Mutating a nanobody against a single-stranded DNA-binding protein

The target is a single-stranded DNA-binding protein from Erysipelotrichaceae.

Target sequence: MNQFCLVGKIASLPDLAVSKSGWKSCNVLLEVERPFTNSKGIYESDLINLEVWRGAAETLCAAARLGSWITARGRIQASRPHEREGTSNPCYTLVAEKIEYIH

Starting nanobody, numbered sequentially rather than by an antibody scheme: QVQLQESGGGLVQPGGSLRLSCAASGSTFNIIAVGWYRQTPGNQRELVATILNNGKTLYADSLKGRFTISRENAENTVYLQMNSLKPEDTAIYYCKYFKRDGPLRTLNYWGQGTQVTVSS

Modelled complex:
Amino acid sequence: MNQFCLVGKIASLPDLAVSKSGWKSCNVLLEVERPFTNSKGIYESDLINLEVWRGAAETLCAAARLGSWITARGRIQASRPHEREGTSNPCYTLVAEKIEYIH
Amino acid sequence: QVQLQESGGGLVQPGGSLRLSCAASGSTFNIIAVGWYRQTPGNQRELVATILNNGKTLYADSLKGRFTISRENAENTVYLQMNSLKPEDTAIYYCKYFKRDGPLRTLNYWGQGTQVTVSS
């Protein structure tokens, strides 16, 4: 099984991209709070990129507002490692397949 | 590690302006985004503005046209220009740096906060 589920706040406004063959996509950053505090009692967050395609991308680009809560479900796809400082780091793409808007 | 120092807060009359600064030192590689947040007593920190590593800026809807986030790359400093200040803008303002630390891991760095007070 390859599935993710995230709940978080929109941390970037996506731009709709259109490929030569007409496929629509966008990327959005989601602020996801960790379910635990650090040593100072503060909840920390991760910024997680979501790749979104087709009609879901169009809807997201039209509906996204900074700080709006969404749920996202989809799959994790292994991506080509980025070249940096002479070493490759593992890379993952979260492809959102369903987005639900809260509020 | 990244160390953040906010400055520029203070007391101002309604309609006035302040410019907040957030100077970063230490290891500033892989910064994804920098945000300004504010907090009033008894409430969670509220996101005010964000600047991404590609220079895109985003603002909370309630602040349209009054606040501007900017970055001075040569000095590792992020600014929040606040204009037309209202009593409702009274809060502690925090900057936050997000640093990539792995495929899905982000390091969070907060400044100490700077008080902004808007009163007649």
């Amino acid at each position: 099984m390859n599935q993710f589920c995230l709940v978080g706040k929109i941390a970037s406004l996506p731009d709709l991209a259109v490929s030569k063959s007409g496929w629509k996509s966008c990327n959005v950053l989601l602020e996801v709070e960790r379910p635990f505090t650090n040593s100072k009692g503060i909840y920390e967050s991760d910024l997680i990129n979501l790749e979104v395609w087709r009609g879901a991308a169009e809807t997201l680009c039209a509906a996204a507002r900074l700080g709006s809560w969404i749920t996202a479900r989809g799959r994790i796809q292994a991506s080509r490692p980025h070249e940096r400082e002479g070493t490759s780091n593992p890379c993952y793409t979260l492809v959102a397949e369903k987005i639900e808007y809260i509020h | 590690q990244v160390q953040l120092q906010e400055s520029g807060g203070g007391l101002v009359q309604p309609g006035g302006s302040l410019r907040l600064s957030c100077a970063a030192s230490g290891s500033t590689f892989n910064i994804i985004a920098v945000g300004w947040y504010r907090q009033t007593p008894g409430n969670q920190r509220e996101l005010v503005a964000t600047i991404l590593n590609n220079g895109k800026t985003l603002y909370a809807d309630s602040l349209k046209g009054r606040f501007t986030i900017s970055r001075e790359n040569a000095e590792n400093t992020v600014y929040l220009q606040m204009n037309s200040l209202k009593p409702e803008d009274t809060a502690i303002y925090y900057c936050k740096y997000f640093k990539r630390d792995g495929p899905l891991r982000t390091l969070n760095y907060w400044g100490q906060g700077t008080q902004v007070t808007v009163s007649s």

Every structure described here, like every gain, loss or lack of change, is a computed estimate and not a measurement.

Q: What does the mutation Y59N, in the binder's CDR2, do to the starting design?

A: It is predicted to be beneficial. The tyrosine only grazes target L66, and the smaller, more polar asparagine does the same. The aromatic ring therefore seems dispensable, although the contacts do not explain why replacing it helps. This mutant becomes the best design so far.

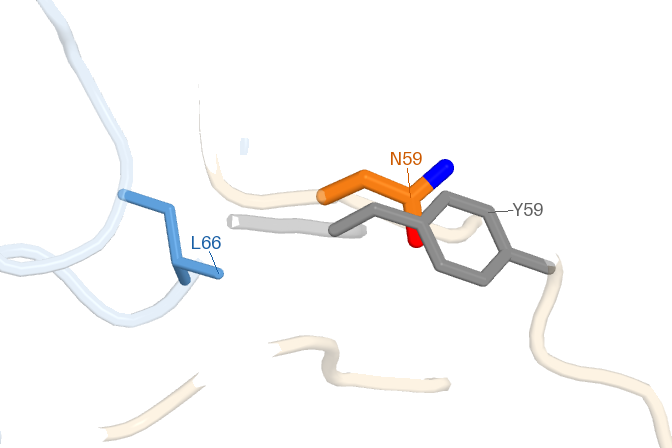
Binder mutation Y59N beside target L66, with the old side chain in gray, the new one in orange and the target in blue. In every panel, a dashed line is a polar contact in that particular model; the text goes by what most predictions agree on, which may be fewer bonds.

Q: With N59 in place, how does T106S in CDR3 fare?

A: The prediction is again beneficial. Serine keeps the hydroxyl of threonine and drops its methyl group. Either residue hydrogen-bonds through its backbone to target R34 and D46, rests against D46 and bonds to the backbone of target L47. The new contact is elsewhere, as binder F98 now meets target S45, so losing the methyl may let the loop settle differently. T106S is carried forward.

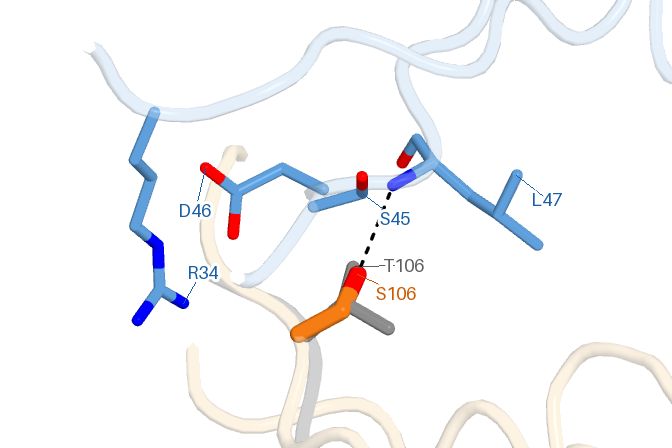
Binder mutation T106S with target R34, S45, D46 and L47.

Q: What happens with L104R, two residues earlier in CDR3?

A: This mutation is predicted to be strongly deleterious. The leucine makes a hydrophobic contact with target L94, whereas the arginine mutant cannot be placed on the target with confidence. A long, charged side chain is plausibly a poor partner for that nonpolar spot. The binder keeps L104.

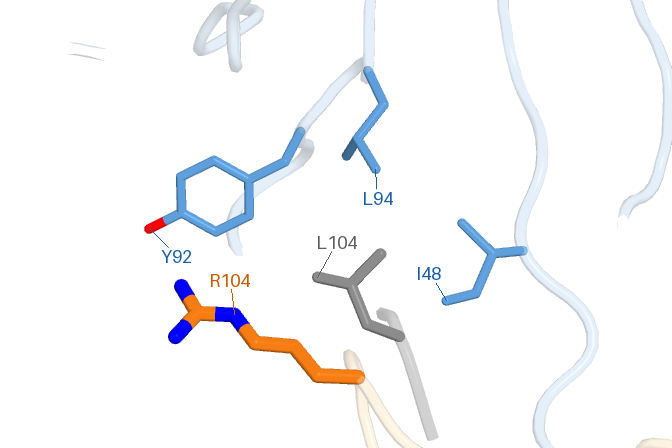
Binder mutation L104R, laid onto the earlier design's pose, with target I48, Y92 and L94.

Q: What is the effect of F98G, also in CDR3?

A: A severely deleterious effect is predicted. The phenylalanine ring lies against target E31, S45 and L47, and with glycine no reliable binding arrangement emerges. Glycine both removes the side chain and makes the backbone more flexible, so this mutant alone cannot tell us which matters. It is set aside.

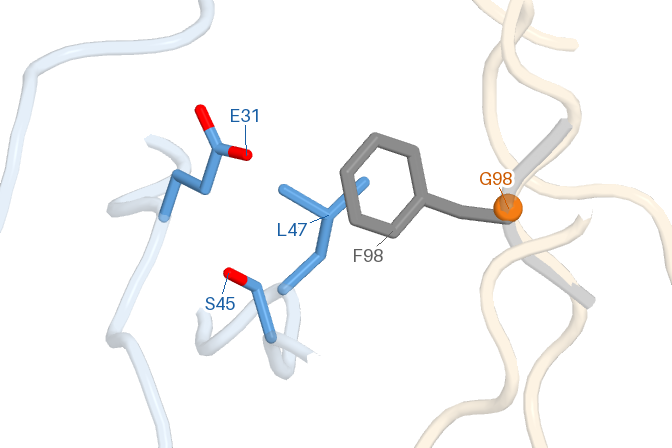
Binder mutation F98G, superimposed on the earlier design's pose, with target E31, S45 and L47.

Q: And F98A at the same position?

A: It too is predicted to be strongly deleterious, and the model again finds no convincing way to seat the binder. Alanine lacks the unusual flexibility of glycine, which points to the missing ring as the shared problem. A methyl group probably cannot cover the surface formed by target E31, S45 and L47. The best design so far still carries only Y59N and T106S.

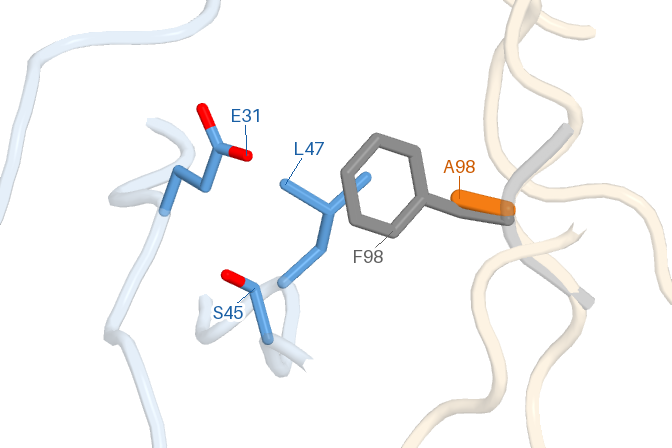
Binder mutation F98A, laid onto the earlier design's pose, with target E31, S45 and L47.

Q: How does the design respond to R105S in CDR3?

A: The mutation is predicted to be deleterious. Binder R105 sits near target R34, bringing two positive charges together, and serine replaces that pairing with a hydrogen bond to R34. On paper this looks like a better match, so the contacts do not account for the result. R105 stays.

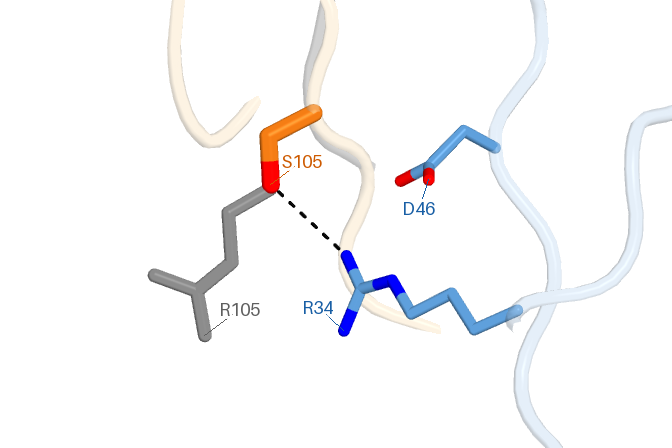
Binder mutation R105S near target R34 and D46.

Q: What does F98W do?

A: Tryptophan here is predicted to be beneficial. It lies against target E31 and L47 as phenylalanine does, and the contact with target S45 becomes a hydrogen bond. An indole offers both a broad face and an NH donor, which may suit this partly polar patch. Nearby, binder K96 trades its salt bridge with target E31 for a hydrogen bond to S45, and binder N108 loses its packing against that serine. F98W joins Y59N and T106S in the best design so far.

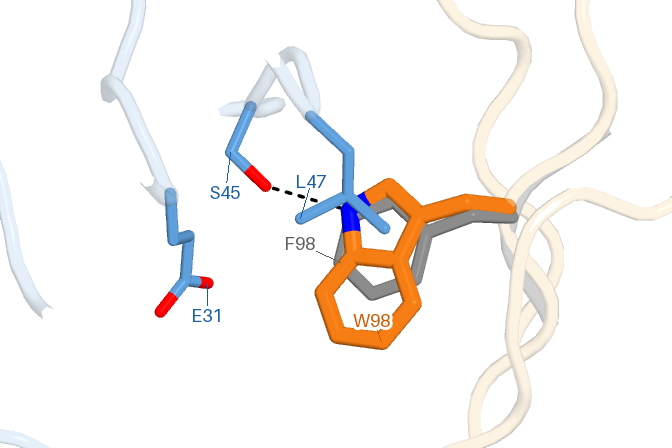
Binder mutation F98W with target E31, S45 and L47.

Q: Turning to CDR2, what comes of L52F?

A: The predicted effect is strongly deleterious. Leucine and phenylalanine both touch target S12 and L29, but the surroundings change. Binder T50 loses its hydrogen bond to the backbone of target A11 and binder W98 loses its contact with target E31, while binder S106 gains packing against target D46. The rigid ring may be too bulky for this spot and nudge the binder out of position. L52 is retained.

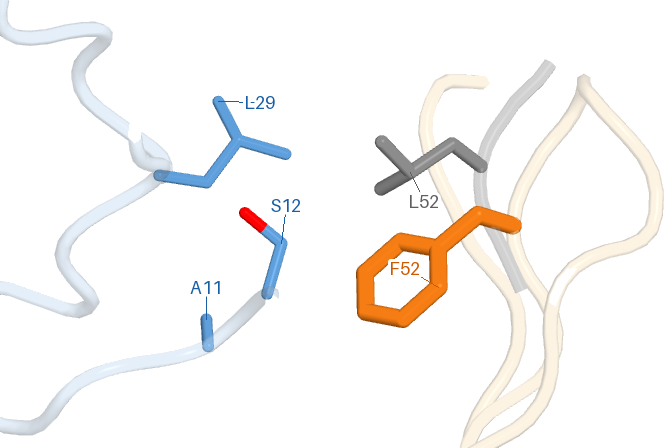
Binder mutation L52F with target A11, S12 and L29.

Q: How does R105H in CDR3 compare with the best design so far?

A: It is predicted to be neutral. In place of the arginine's like-charge pairing, histidine hydrogen-bonds to target R34 and leans against it, and binder I32 picks up a contact with target L29. Since serine also bonds to R34 yet does worse than arginine, side-chain size may count for more here than removing the charge. With no clear gain, the design keeps R105.

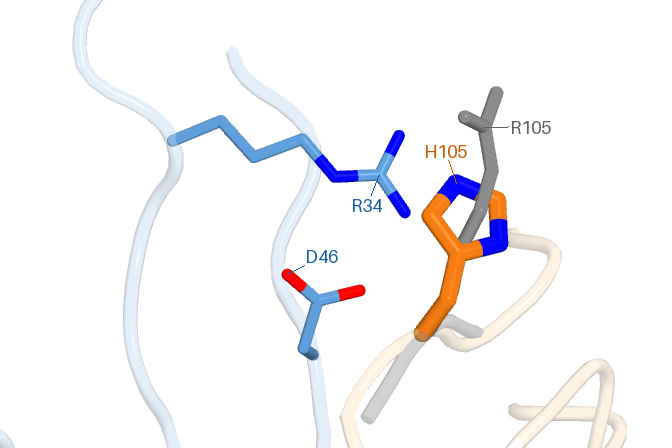
Binder mutation R105H near target R34 and D46.

Q: What about L104Y in CDR3?

A: This is predicted to be highly deleterious. Where leucine sits against target L94, tyrosine leaves the binder without a dependable placement. Its rigid ring and polar hydroxyl may fit poorly in a place suited to a compact hydrocarbon side chain. The mutation is not kept.

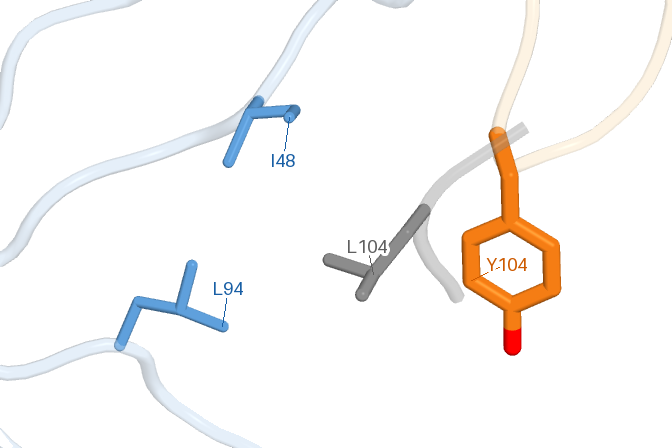
Binder mutation L104Y with target I48 and L94.

Q: What follows from L58R in CDR2?

A: A deleterious effect is predicted. Leucine contacts target S12, L13 and L66. Arginine stays against L13, hydrogen-bonds to its backbone and forms a salt bridge with target D15, but gives up S12 and L66. Elsewhere, binder K96 regains its salt bridge with target E31, binder S106 settles against target D46, and binder N108 adds a hydrogen bond to target S45. These gains may not repay the cost of confining a long, charged side chain here. The mutant is dropped.

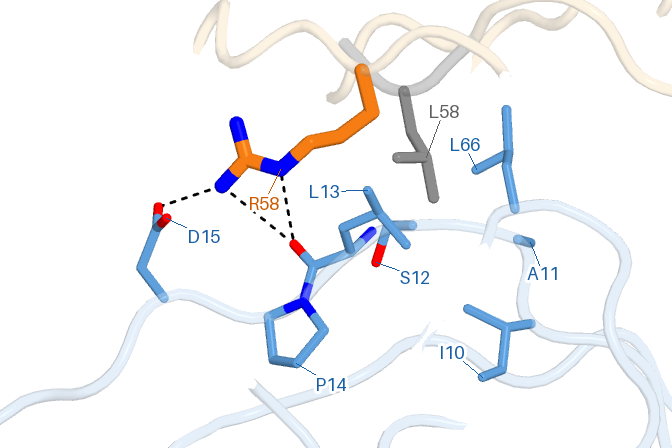
Binder mutation L58R with target residues I10 through D15 and L66.

Q: Back in CDR3, how does L104W fare?

A: It is predicted to be deleterious. Tryptophan keeps the leucine's contact with target L94 and extends to target I48 and Y92, while binder K56 gains packing against target D15. Its large nonpolar surface may explain why the setback is milder than with arginine or tyrosine. Still, touching more of the target need not mean fitting it better, and L104 remains.

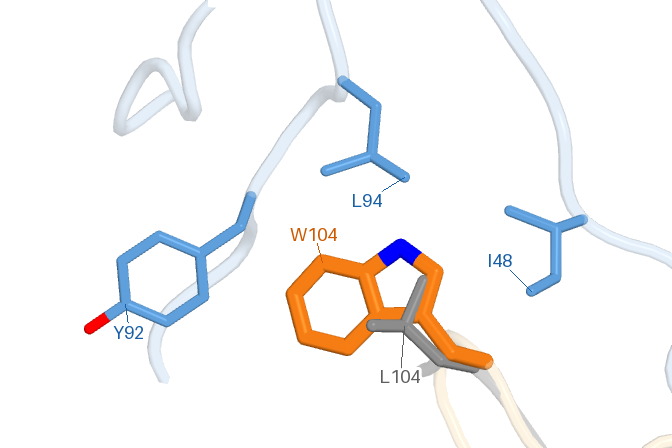
Binder mutation L104W with target I48, Y92 and L94.

Q: What happens when CDR3 takes the mutation W98N?

A: The change is predicted to be strongly deleterious. Tryptophan covers target E31 and L47 and hydrogen-bonds to target S45, while the asparagine mutant yields no trustworthy model of the complex. Asparagine can also donate a hydrogen bond, so that ability alone is apparently not enough. W98 stays.

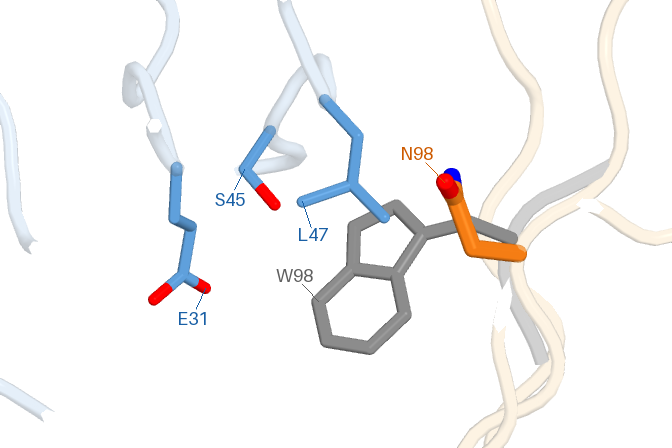
Binder mutation W98N, overlaid on the earlier design's pose, with target E31, S45 and L47.

Q: And what of W98M?

A: Methionine is likewise predicted to be severely deleterious, and the binder's position on the target becomes uncertain. This side chain is hydrophobic but slim and flexible, unlike the flat ring that lies over target E31 and L47. Taken with glycine, alanine and asparagine, it suggests that the position needs a large aromatic face. The best design so far is unchanged.

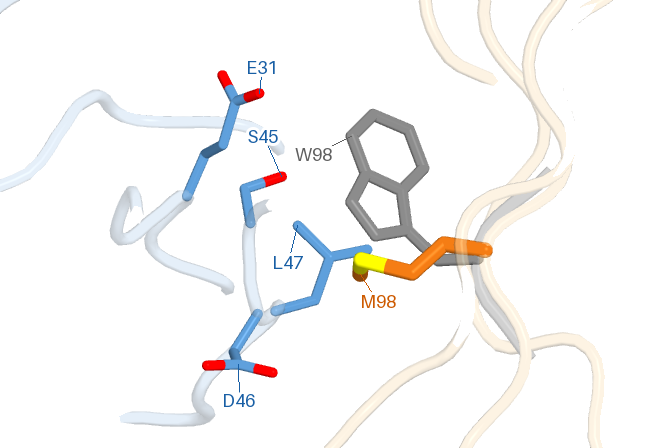
Binder mutation W98M, laid onto the earlier design's pose, with target E31, S45, D46 and L47.

Q: What is the effect of L104P in CDR3?

A: The prediction is strongly deleterious. The leucine's contact with target L94 disappears, and proline finds no lasting partner. Binder S106 also loses its hydrogen bond to the backbone of target L47, although the salt bridge from binder K96 to target E31 returns. Proline restricts the backbone, so it may distort the loop as well as remove a hydrophobic contact. Leucine is kept.

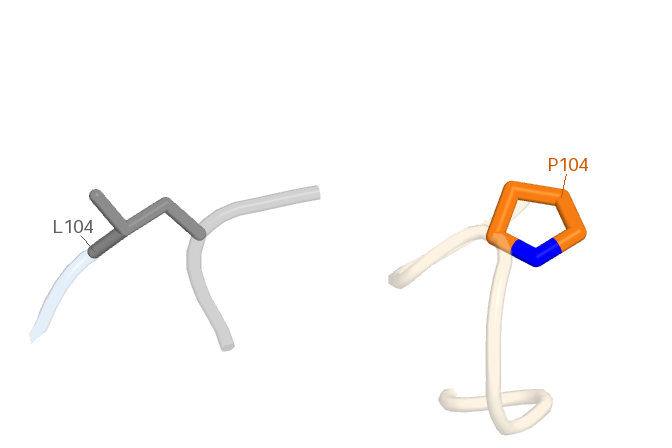
Binder mutation L104P, with the old binder laid onto the new pose and no target residue close enough to be drawn.

Q: How does T57E in CDR2 affect the design?

A: It is predicted to be deleterious. Threonine only brushes target L13, and glutamate makes no consistent contact with the target. Binder K96, S106 and N108 gain the same contacts as in the L58R mutant, again without a net benefit. The added negative charge could play a part, but the contacts give no clear cause. T57 is retained.

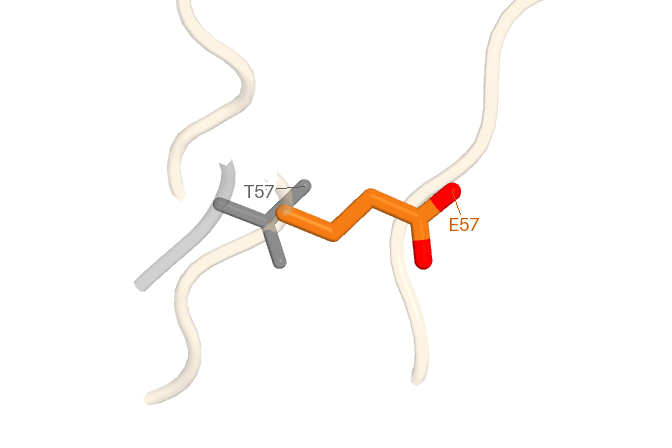
Binder mutation T57E, with no target residue near enough to be drawn.

Q: What does L52M do in the same loop?

A: This mutation is predicted to be neutral. Methionine meets target S12 and L29 just as leucine does. It is similar in volume and can bend to fit, which may be why it is tolerated where phenylalanine is not. The design continues with L52.

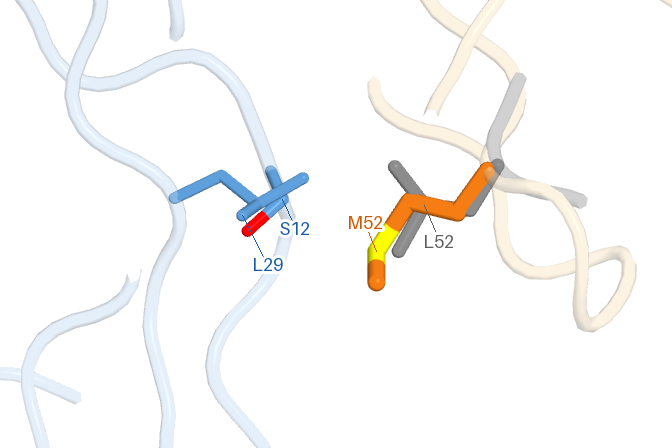
Binder mutation L52M with target S12 and L29.

Q: What comes of K96N, near the base of CDR3?

A: A strongly deleterious outcome is predicted. In the best design so far, the lysine hydrogen-bonds to target S45, and in several related designs it forms a salt bridge with target E31. With asparagine, the model cannot settle on a bound arrangement. The shorter, neutral side chain presumably lacks the reach or the charge needed here, and this mutant does not separate the two. K96 stays.

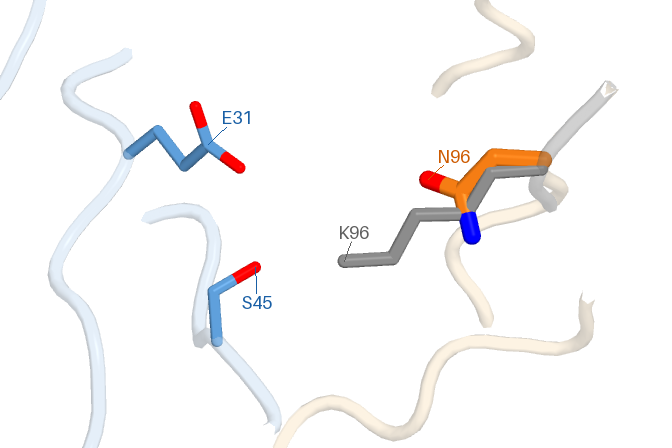
Binder mutation K96N, superimposed on the earlier design's pose, with target E31 and S45.

Q: How does the design respond to L58S in CDR2?

A: Serine is predicted to be beneficial. It gives up the leucine's contact with target L66 but stays against target S12 and L13, adding hydrogen bonds to S12 and to the backbone of L13. Binder K96 recovers its salt bridge with target E31, and binder N108 gains a hydrogen bond to target S45. Those two gains and the bond to L13 also appear with L58R, so the likelier advantage is serine's small size and its bond to S12. L58S is kept.

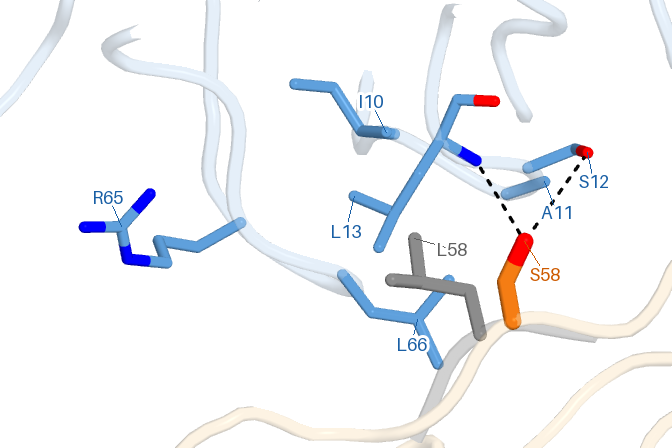
Binder mutation L58S with target I10, A11, S12, L13, R65 and L66.

The best design overall combines L58S, Y59N, F98W and T106S. Together these mutations are predicted to be strongly beneficial relative to the starting nanobody, and the interface is modelled with confidence.

Final sequence: QVQLQESGGGLVQPGGSLRLSCAASGSTFNIIAVGWYRQTPGNQRELVATILNNGKTSNADSLKGRFTISRENAENTVYLQMNSLKPEDTAIYYCKYWKRDGPLRSLNYWGQGTQVTVSS

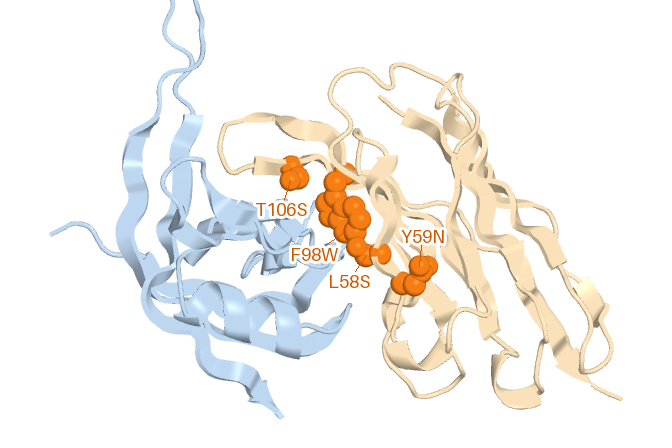
The whole final complex, with the target in pale blue, the binder in pale orange and the side chains that differ from the start as orange spheres.

What the predictions favor against this target is, first, a CDR3 that pairs an aromatic anchor with polar contacts. Binder position 98 needs a large ring over target E31 and L47, and tryptophan, which also bonds to target S45, is the best of those tried. Lysine is favored over asparagine at binder position 96, where it reaches target E31 and S45. Binder position 104 does best with leucine against target L94, and position 106 with a small serine that bonds to target R34, D46 and L47, largely through backbone atoms. Binder N108 adds contacts with target E44 and S45.

In CDR2, the predictions favor leucine or methionine at position 52, beside target S12, and a small hydrogen-bonding residue at position 58, along target S12 and L13. Asparagine is preferred to tyrosine at binder position 59, for no evident reason. Other modelled contacts, untested by mutation, support these: salt bridges from binder K56 and D61 to target D15 and R65 respectively, hydrogen bonds from binder Y37 and T50 to target E31 and A11, and nonpolar contacts from binder I32, L47 and P103 to target L47, L66 and Y92.

On the binder, the predictions argue against a nonaromatic residue at 98, against arginine, proline or the large rings tried at 104, and against phenylalanine at 52, glutamate at 57 and arginine at 58. At 105 they accept arginine or histidine but disfavor serine, despite the nearby positive charge of target R34. Across these positions, a side chain of suitable size and shape appears to matter more than simply adding contacts.